The target is an anti-sigma factor antagonist from Actinomycetes, possibly a single domain of it: MSPLRITSQDAATGPVLSIFGDLDYTTAAQLRERLTTLTLHPGQRLVLDLTGLTFCDSSGITALIAARNHAAAFHADIALAAVPAHTLRVLRMVGLDQIFPLHPDSDAATRP

The starting binder is a nanobody, numbered sequentially along its chain: EVQLVESGGGVVQPGGSLRLSCAASGFTISDYAMYWYRQAAGIERELIATIFFGDVIAYVDSVKGRFTISRDNSENTMYLQMNSLRAEDTGLYYCARLDFDSDFPFYWGQGTLVTVSS

In silico complex, binder last:
């Protein structure tokens, strides 16, 4: 079992989703499903707090891009907070850091 | 053997259009995340567009609304439709497959040159 747990909280900028566990081909749909229950308003920022992320493969990165596209459909922004070192290296190597604002933690990502 | 072959580059005036192709062999294009990069003279390659599983697509801001990435899985080919071309779009365009789970091997094509000039 590759459990994934997602919690949410409100910040001044918008919702913050905290993601715990493995984000892979068996769990990526749980993130998509959780996104469908979020309320996003124009000008808000969806923050994905990845402090608890333990594994992320190509399916996981696909889910992060889908979350970005979901936020864009509501005219909202996205940001990633606390990306684990392995995942951060991959994002930067492929150039995906150009489409994901990166912050060291959720406090930094939620500053208006 | 994995190969990527870009084609469709050329000389075009500002405001013009080009369609680039990336023909893949040695693997099934739909099984991988695929990327377009470009490289202007004296600058490092930059990501411009990507297409992930289930046609999950992203563009960098500089090309959004002007470029469209797509793929035809029956032809094992990825495309980049470039509209409203500007001088800053001049460069060598590469398609790529990147494997996240290995020693980060990049599979690049040889590139196709796009020149936007009046």
């Amino acid at each position: 079992m590759s459990p994934l747990r997602i919690t949410s909280q409100d910040a001044a900028t918008g919702p913050v989703l905290s993601i715990f566990g493995d984000l892979d081909y068996t769990t990526a749909a749980q993130l998509r499903e959780r996104l469908t229950t979020l309320t996003l308003h124009p000008g808000q920022r969806l923050v994905l707090d990845l402090t608890g992320l333990t594994f992320c493969d190509s399916s996981g990165i696909t889910a992060l891009i889908a979350a970005r596209n979901h936020a864009a459909a509501f005219h909202a922004d996205i940001a990633l907070a606390a990306v684990p070192a392995h995942t951060l290296r991959v994002l930067r190597m492929v150039g995906l850091d150009q489409i994901f604002p990166l912050h060291p933690d959720s406090d930094a990502a939620t500053r208006p | 053997e994995v190969q990527l072959v870009e084609s469709g580059g050329g000389v075009v005036q500002p405001g013009g259009s080009l369609r680039l192709s990336c023909a893949a062999s040695g693997f099934t294009i739909s099984d991988y995340a695929m990327y377009w990069y470009r490289q202007a003279a004296g600058i490092e390659r930059e990501l411009i567009a990507t297409i992930f599983f289930g046609d999950v697509i992203a563009y960098v801001d500089s090309v959004k609304g002007r470029f469209t990435i797509s793929r035809d899985n029956s032809e094992n080919t990825m495309y980049l439709q470039m509209n409203s071309l500007r001088a800053e779009d001049t460069g060598l365009y590469y398609c790529a497959r990147l494997d996240f789970d290995s020693d980060f091997p990049f599979y690049w094509g040889q590139g196709t040159l796009v020149t936007v000039s009046s």

All structures and outcomes here are computed predictions, and none has been measured.

Problem: In the binder's CDR3, F100 rests against target residues S58, I61 and V90. What does the mutation F100P do?

Solution: Predicted binding is about the same, so the starting sequence remains the working design. P100 keeps only the contact with target V90, which suggests that the large aromatic ring brings little net benefit here.

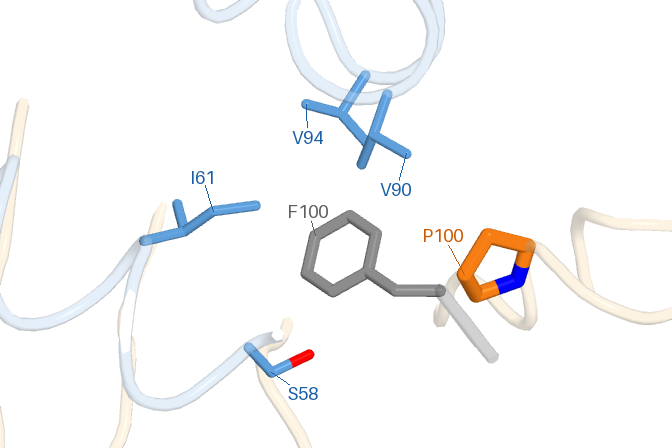
F100P is shown with target S58, I61, V90 and V94, with the old side chain gray, the new one orange and target residues blue. The close-ups each come from a single predicted structure, whose polar contacts are dashed; the text counts only contacts that most of the models share.

Problem: Binder A58, in CDR2, just grazes target I65, R68 and I99. How does A58D fare?

Solution: This design is predicted to bind far more weakly and is dropped. It cannot be placed reliably on the target, so its contacts are unknown. Despite the nearby arginine, a carboxylate is probably costly to bury in a narrow space beside two isoleucines.

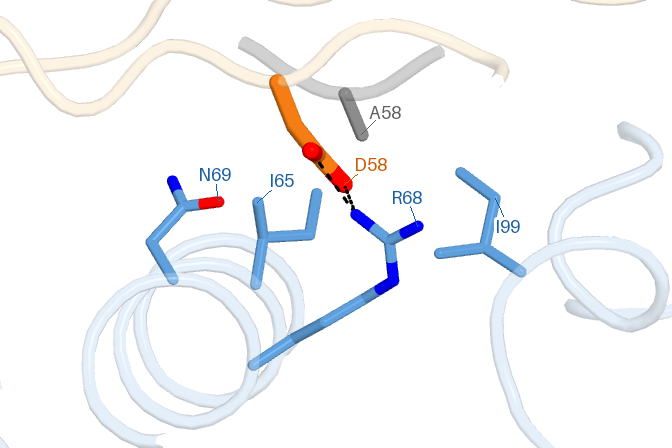
A58D is shown with target I65, R68, N69 and I99.

Problem: Binder F100 still lies against target S58, I61 and V90. What happens with F100V?

Solution: The modelled interface improves, and F100V enters the working design. V100 touches target S58 and V90 but not I61, while binder F52 gains a contact with target L96. A compact, branched side chain may let the surfaces settle together better than phenylalanine does, while keeping the S58 contact that proline loses.

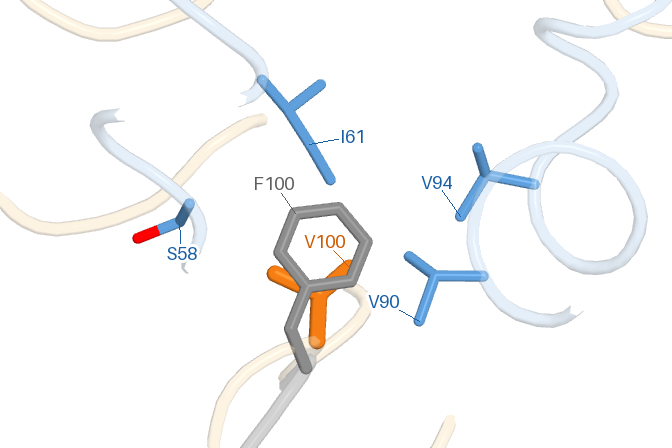
F100V is shown with target S58, I61, V90 and V94.

Problem: Binder F52 covers target I61, T62, I65 and L96, binder A58 grazes I65, R68 and I99, and binder D101 hydrogen-bonds to the backbone and side chain of target S58. What follows from F52L, A58Q and D101R together?

Solution: Predicted binding is much weaker, with no dependable docking arrangement, and the working design stands. A smaller hydrophobic side chain at binder position 52, crowding at 58 and lost hydrogen bonds at 101 are all plausible causes, but they cannot be separated.

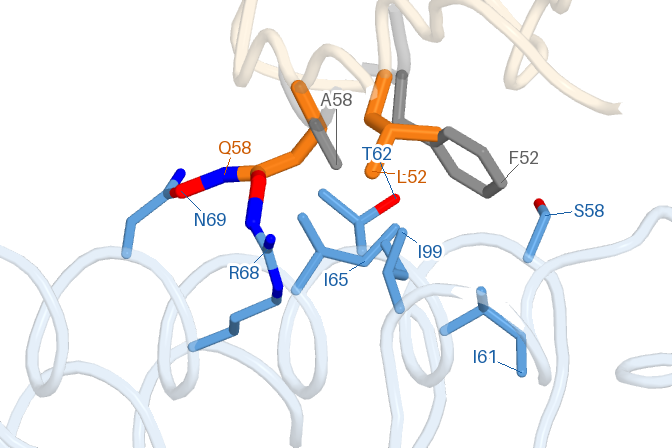
F52L and A58Q are shown with target S58, I61, T62, I65, R68, N69 and I99.

Problem: Binder F53 touches target S58, S59 and T62, binder V100 touches S58 and V90, and binder D101 hydrogen-bonds to S58. What is the effect of F53Y, V100L and D101I?

Solution: The modelled interface deteriorates, and none of these mutations is kept. Y53 retains the two target serines but loses T62, L100 meets the same partners as valine, and I101 makes no lasting contact. Binder F52 also loses target L96. The missing aspartate hydrogen bonds are a reasonable suspect, though the other mutations may share the cost.

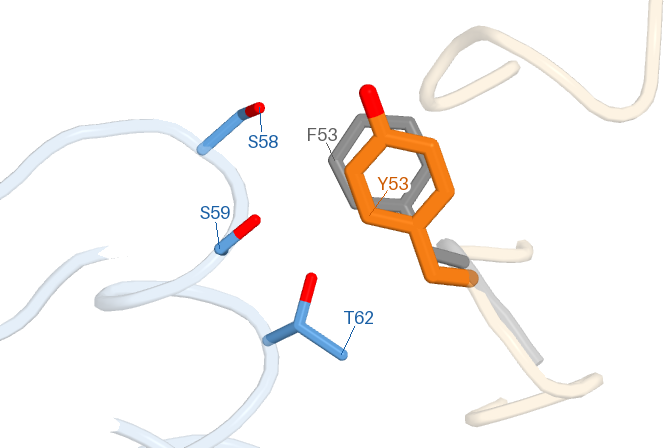
F53Y is shown with target S58, S59 and T62.

Problem: Binder F52 sits against target I61, T62, I65 and L96, and binder V100 against S58 and V90. How does a design with F52W and V100F compare?

Solution: It is predicted to bind more weakly and is set aside. W52 adds target S58 and F100 adds target D57 and I61, while binder F53 loses target S59. Touching more residues need not mean fitting better. Because V100F undoes an earlier gain, the tryptophan's own effect is unclear.

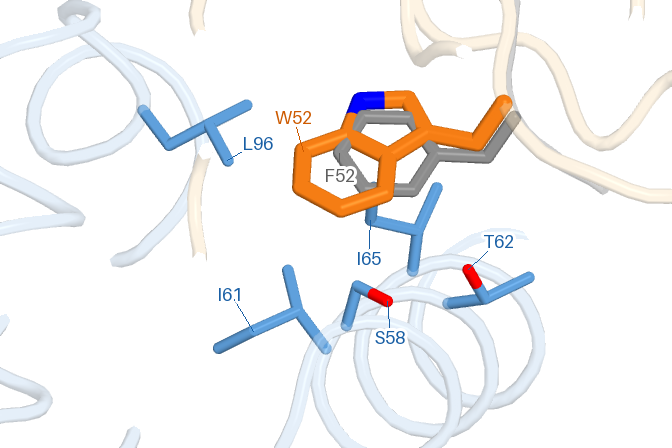
F52W is shown with target S58, I61, T62, I65 and L96.

Problem: In CDR2, binder V56 leans on the target's helical residues T62, I65 and A66. What does V56I change?

Solution: The modelled interface holds about level, and valine stays. I56 reaches the same target residues, although binder F52 loses target L96. The site appears to accept an extra carbon in this shape without rewarding it.

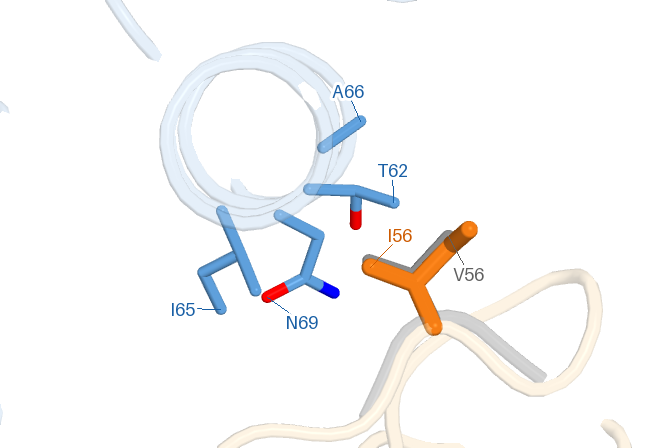
V56I is shown with target T62, I65, A66 and N69.

Problem: Binder T50, also in CDR2, makes only glancing contact with target I65 and L96. What comes of T50R?

Solution: The modelled interface deteriorates sharply, so threonine is retained. No reliable bound structure emerges. A long, positively charged side chain probably finds neither room nor a charge partner beside these hydrophobic residues.

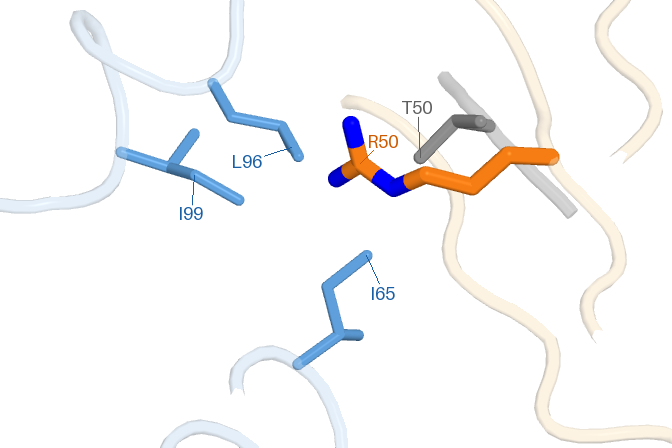
T50R is shown with target I65, L96 and I99.

Problem: Binder V56 still contacts target T62, I65 and A66. How does V56L turn out?

Solution: The design is predicted to bind far more weakly and is discarded. L56 keeps target T62 and A66 but loses I65. Binder F52 loses target L96 too, but that also happens with V56I at no evident cost. Valine and isoleucine branch at the beta carbon and leucine one carbon farther out, so branching near the backbone may be what fits against target I65.

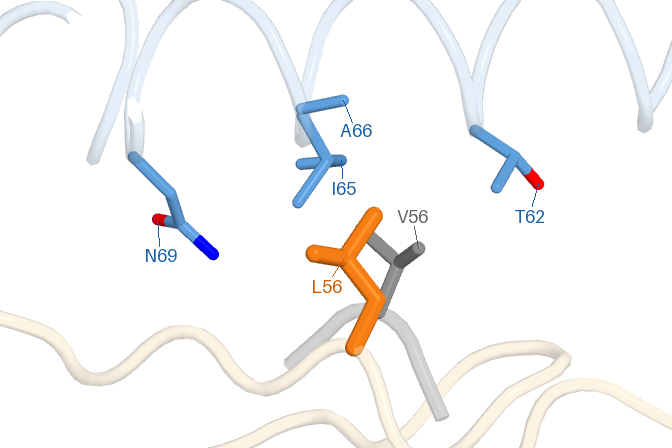
V56L is shown with target T62, I65, A66 and N69.

Problem: Binder G54 in CDR2 has no consistent target partner, and binder F106 in CDR3 only brushes target M93 and V94. What do G54F and F106W do together?

Solution: The design is predicted to bind more tightly, and both mutations join the working design. W106 now lies firmly against target M93 and V94, while F54 lightly touches target R32 and T62. The broader indole ring plausibly covers the hydrophobic patch better, but neither mutation is tested alone, so the credit belongs to the pair.

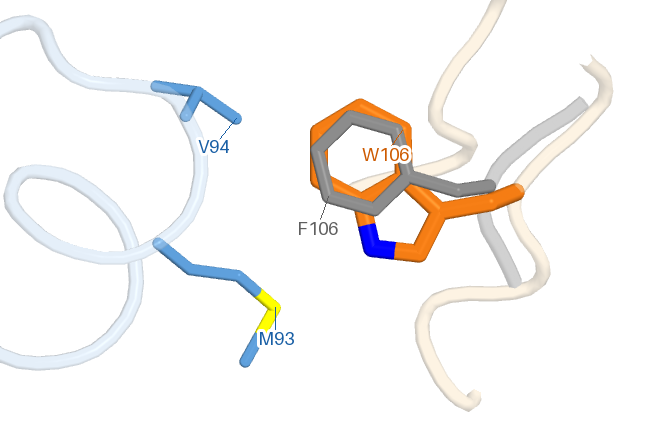
F106W is shown with target M93 and V94.

Problem: Binder A58 remains in light contact with target I65, R68 and I99. What happens when A58G removes its methyl group?

Solution: Predicted binding is essentially unchanged, and alanine stays. G58 grazes the same residues. Elsewhere, binder F54 settles against target R32, and binder K64 comes near the similarly charged target R68. Taken with A58D, this suggests that being small and uncharged matters more here than the methyl group does.

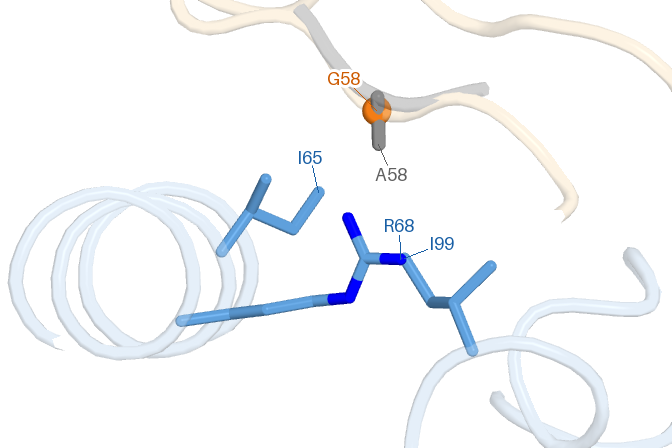
A58G is shown with target I65, R68 and I99.

Problem: In CDR3, binder F104 lies across target V90 and M93. What is the result of F104V?

Solution: The modelled interface is neither better nor worse, and the working design keeps F104. V104 has no persistent target contact and binder W106 loses target V94, while binder F54 gains closer contact with target R32. The contacts do not readily explain why these losses cost so little.

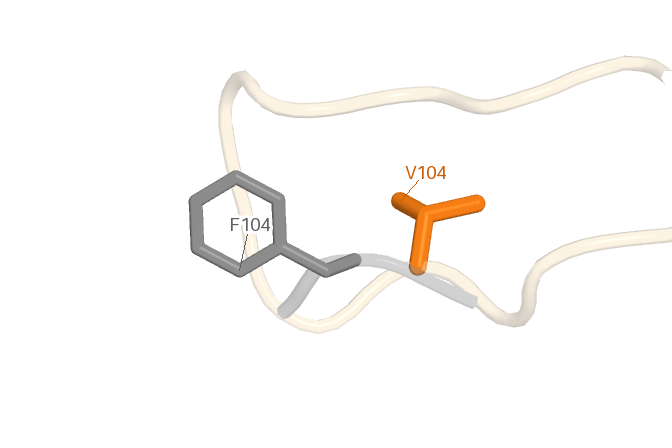
F104V is shown with the old binder laid onto the new pose and no target residue close enough to draw.

Problem: Binder Y35 in CDR1 rests on target V94, binder F54 brushes R32 and T62, and the backbone of binder I57 hydrogen-bonds to target N69. How do Y35K, F54R and I57V fare as a set?

Solution: Binding is predicted to be far weaker, and all three are rejected. The complex is too uncertain for contacts to be read. Lysine would put a charge beside the target's hydrophobic V94, and arginine might repel target R32, but no single mutation can be blamed.

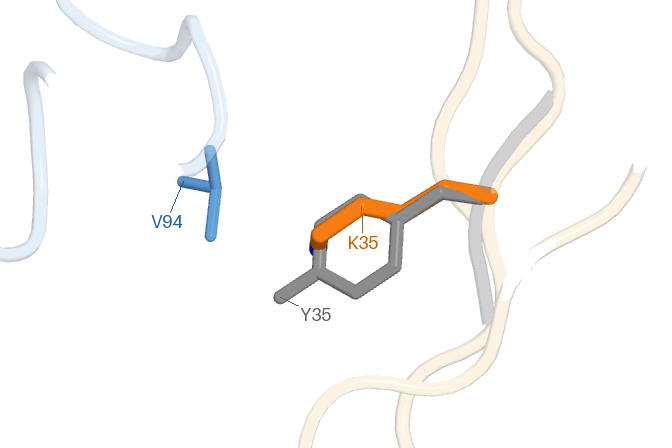
Y35K is shown beside target V94, with the variant laid onto the earlier design's pose.

Problem: Binder Y35 again starts out against target V94. What does Y35W do on its own?

Solution: There is little change in predicted binding, so tyrosine remains. W35 touches target L96 as well as V94, and binder K64 approaches the like charge of target R68. Either aromatic ring seems adequate to cover V94.

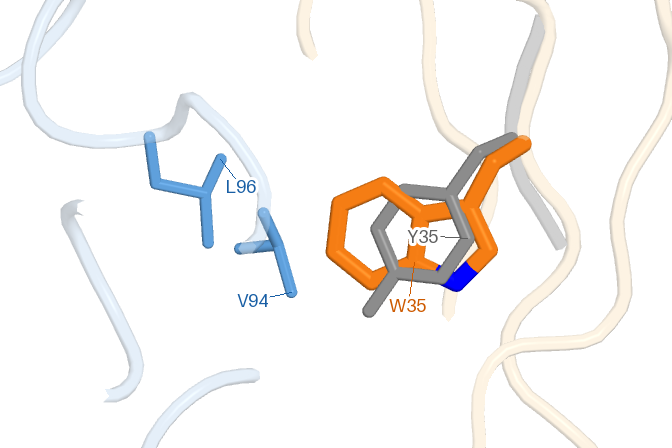
Y35W is shown with target V94 and L96.

Problem: Binder F52 is nestled among target I61, T62, I65 and L96. How does the interface respond to F52H?

Solution: The design is predicted to bind about as tightly as before, and F52 is retained. H52 keeps target I61, T62 and I65, loses L96 and forms a hydrogen bond to T62. That polar interaction may offset the reduced hydrophobic contact, while the side chain remains a flat ring.

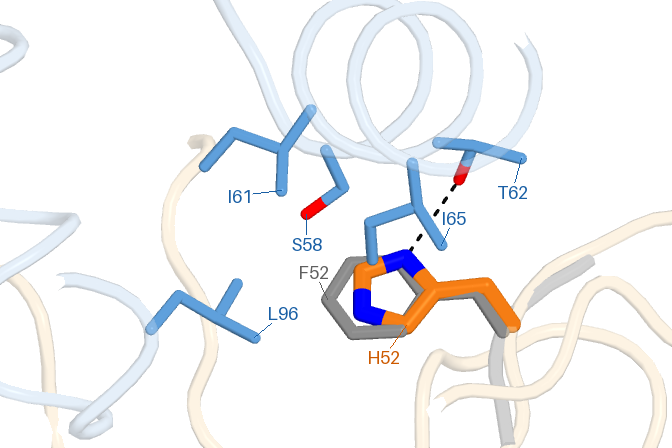
F52H is shown with target S58, I61, T62, I65 and L96.

Problem: Binder F52 contacts target I61, T62, I65 and L96, and its neighbor F53 contacts target S58, S59 and T62. What happens with F52L and F53L?

Solution: The modelled interface deteriorates, and both phenylalanines stay. L52 reaches only target T62 and I65, L53 reaches only T62, and binder V60 loses target Q98. Leucine is hydrophobic but probably covers this helical surface less well than a ring. Which mutation costs more is unresolved.

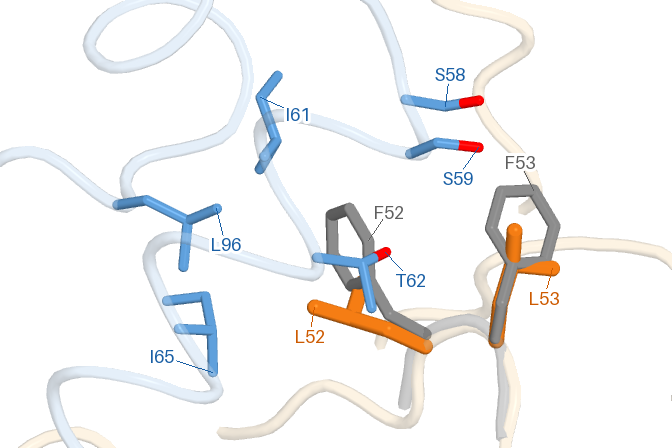
F52L and F53L are shown with target S58, S59, I61, T62, I65 and L96.

Problem: Binder I29 in CDR1 has no stable target contact, binder Y59 in CDR2 skims target R68 and I99, and binder L98 in CDR3 presses on target M93 and V94. What do I29V, Y59L and L98V produce?

Solution: The design is predicted to bind more tightly and becomes the working design. V29 still has no stable contact, the backbone of L59 hydrogen-bonds to target R68, and V98 only grazes target V94. Binder F54 settles against target R32 and binder D101 against target D57, while binder V60 loses target Q98. The smaller side chains may let the loops seat better, but their individual contributions are unknown.

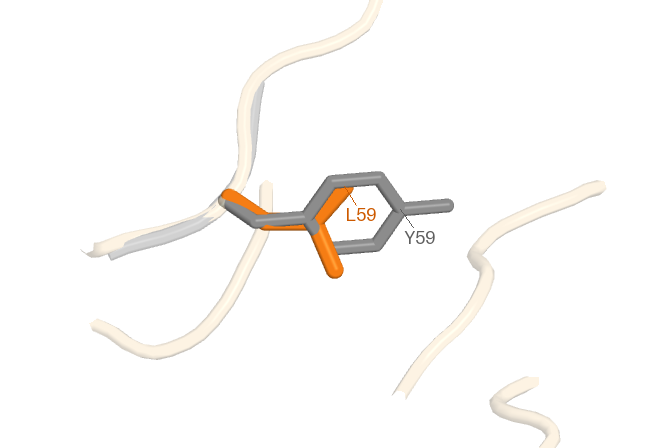
Y59L is shown with no target residue close enough to draw.

This last working design is the best overall. It carries I29V, G54F, Y59L, L98V, F100V and F106W, has a confidently modelled interface, and is predicted to bind far more tightly than the start.

Its sequence is: EVQLVESGGGVVQPGGSLRLSCAASGFTVSDYAMYWYRQAAGIERELIATIFFFDVIALVDSVKGRFTISRDNSENTMYLQMNSLRAEDTGLYYCARVDVDSDFPWYWGQGTLVTVSS

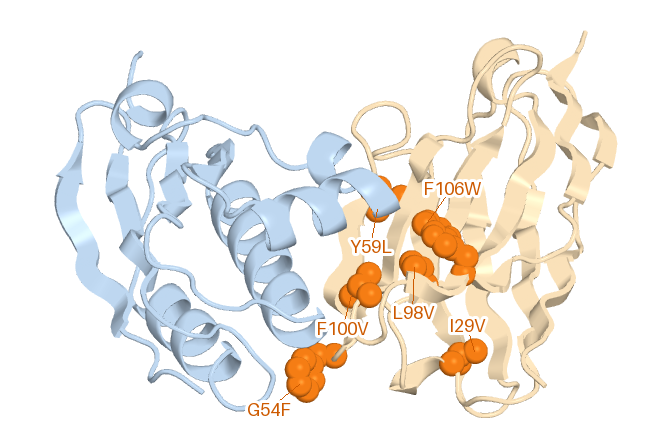
The whole final complex has the target in pale blue, the binder in pale orange and side chains that differ from the start as orange spheres.

The predictions favor a binder that covers two largely hydrophobic target surfaces. Along the target helix from S58 to N69, they favor flat rings at binder positions 52 and 53, a beta-branched residue at 56 and a small, uncharged one at 58. Hydrogen bonds run from binder D101 to target S58, and from the backbones of binder I57 and L59 to target N69 and R68. Binder F54 extends the contact to target R32.

On the target patch of V90, M93, V94 and L96, the predictions favor valine at binder position 100 and an aromatic ring at 35, supported by framework residues Y37 and L47. Binder F104 touches this patch but appears replaceable. Binder W106 is favored jointly with F54, and V29, L59 and V98 as a group.

The predictions argue against charged residues at binder positions 50 and 58 and against leucine at 56. Less certainly, because these mutations come in combinations, they also argue against lysine at 35, arginine at 54, leucines at 52 and 53, and the loss of D101.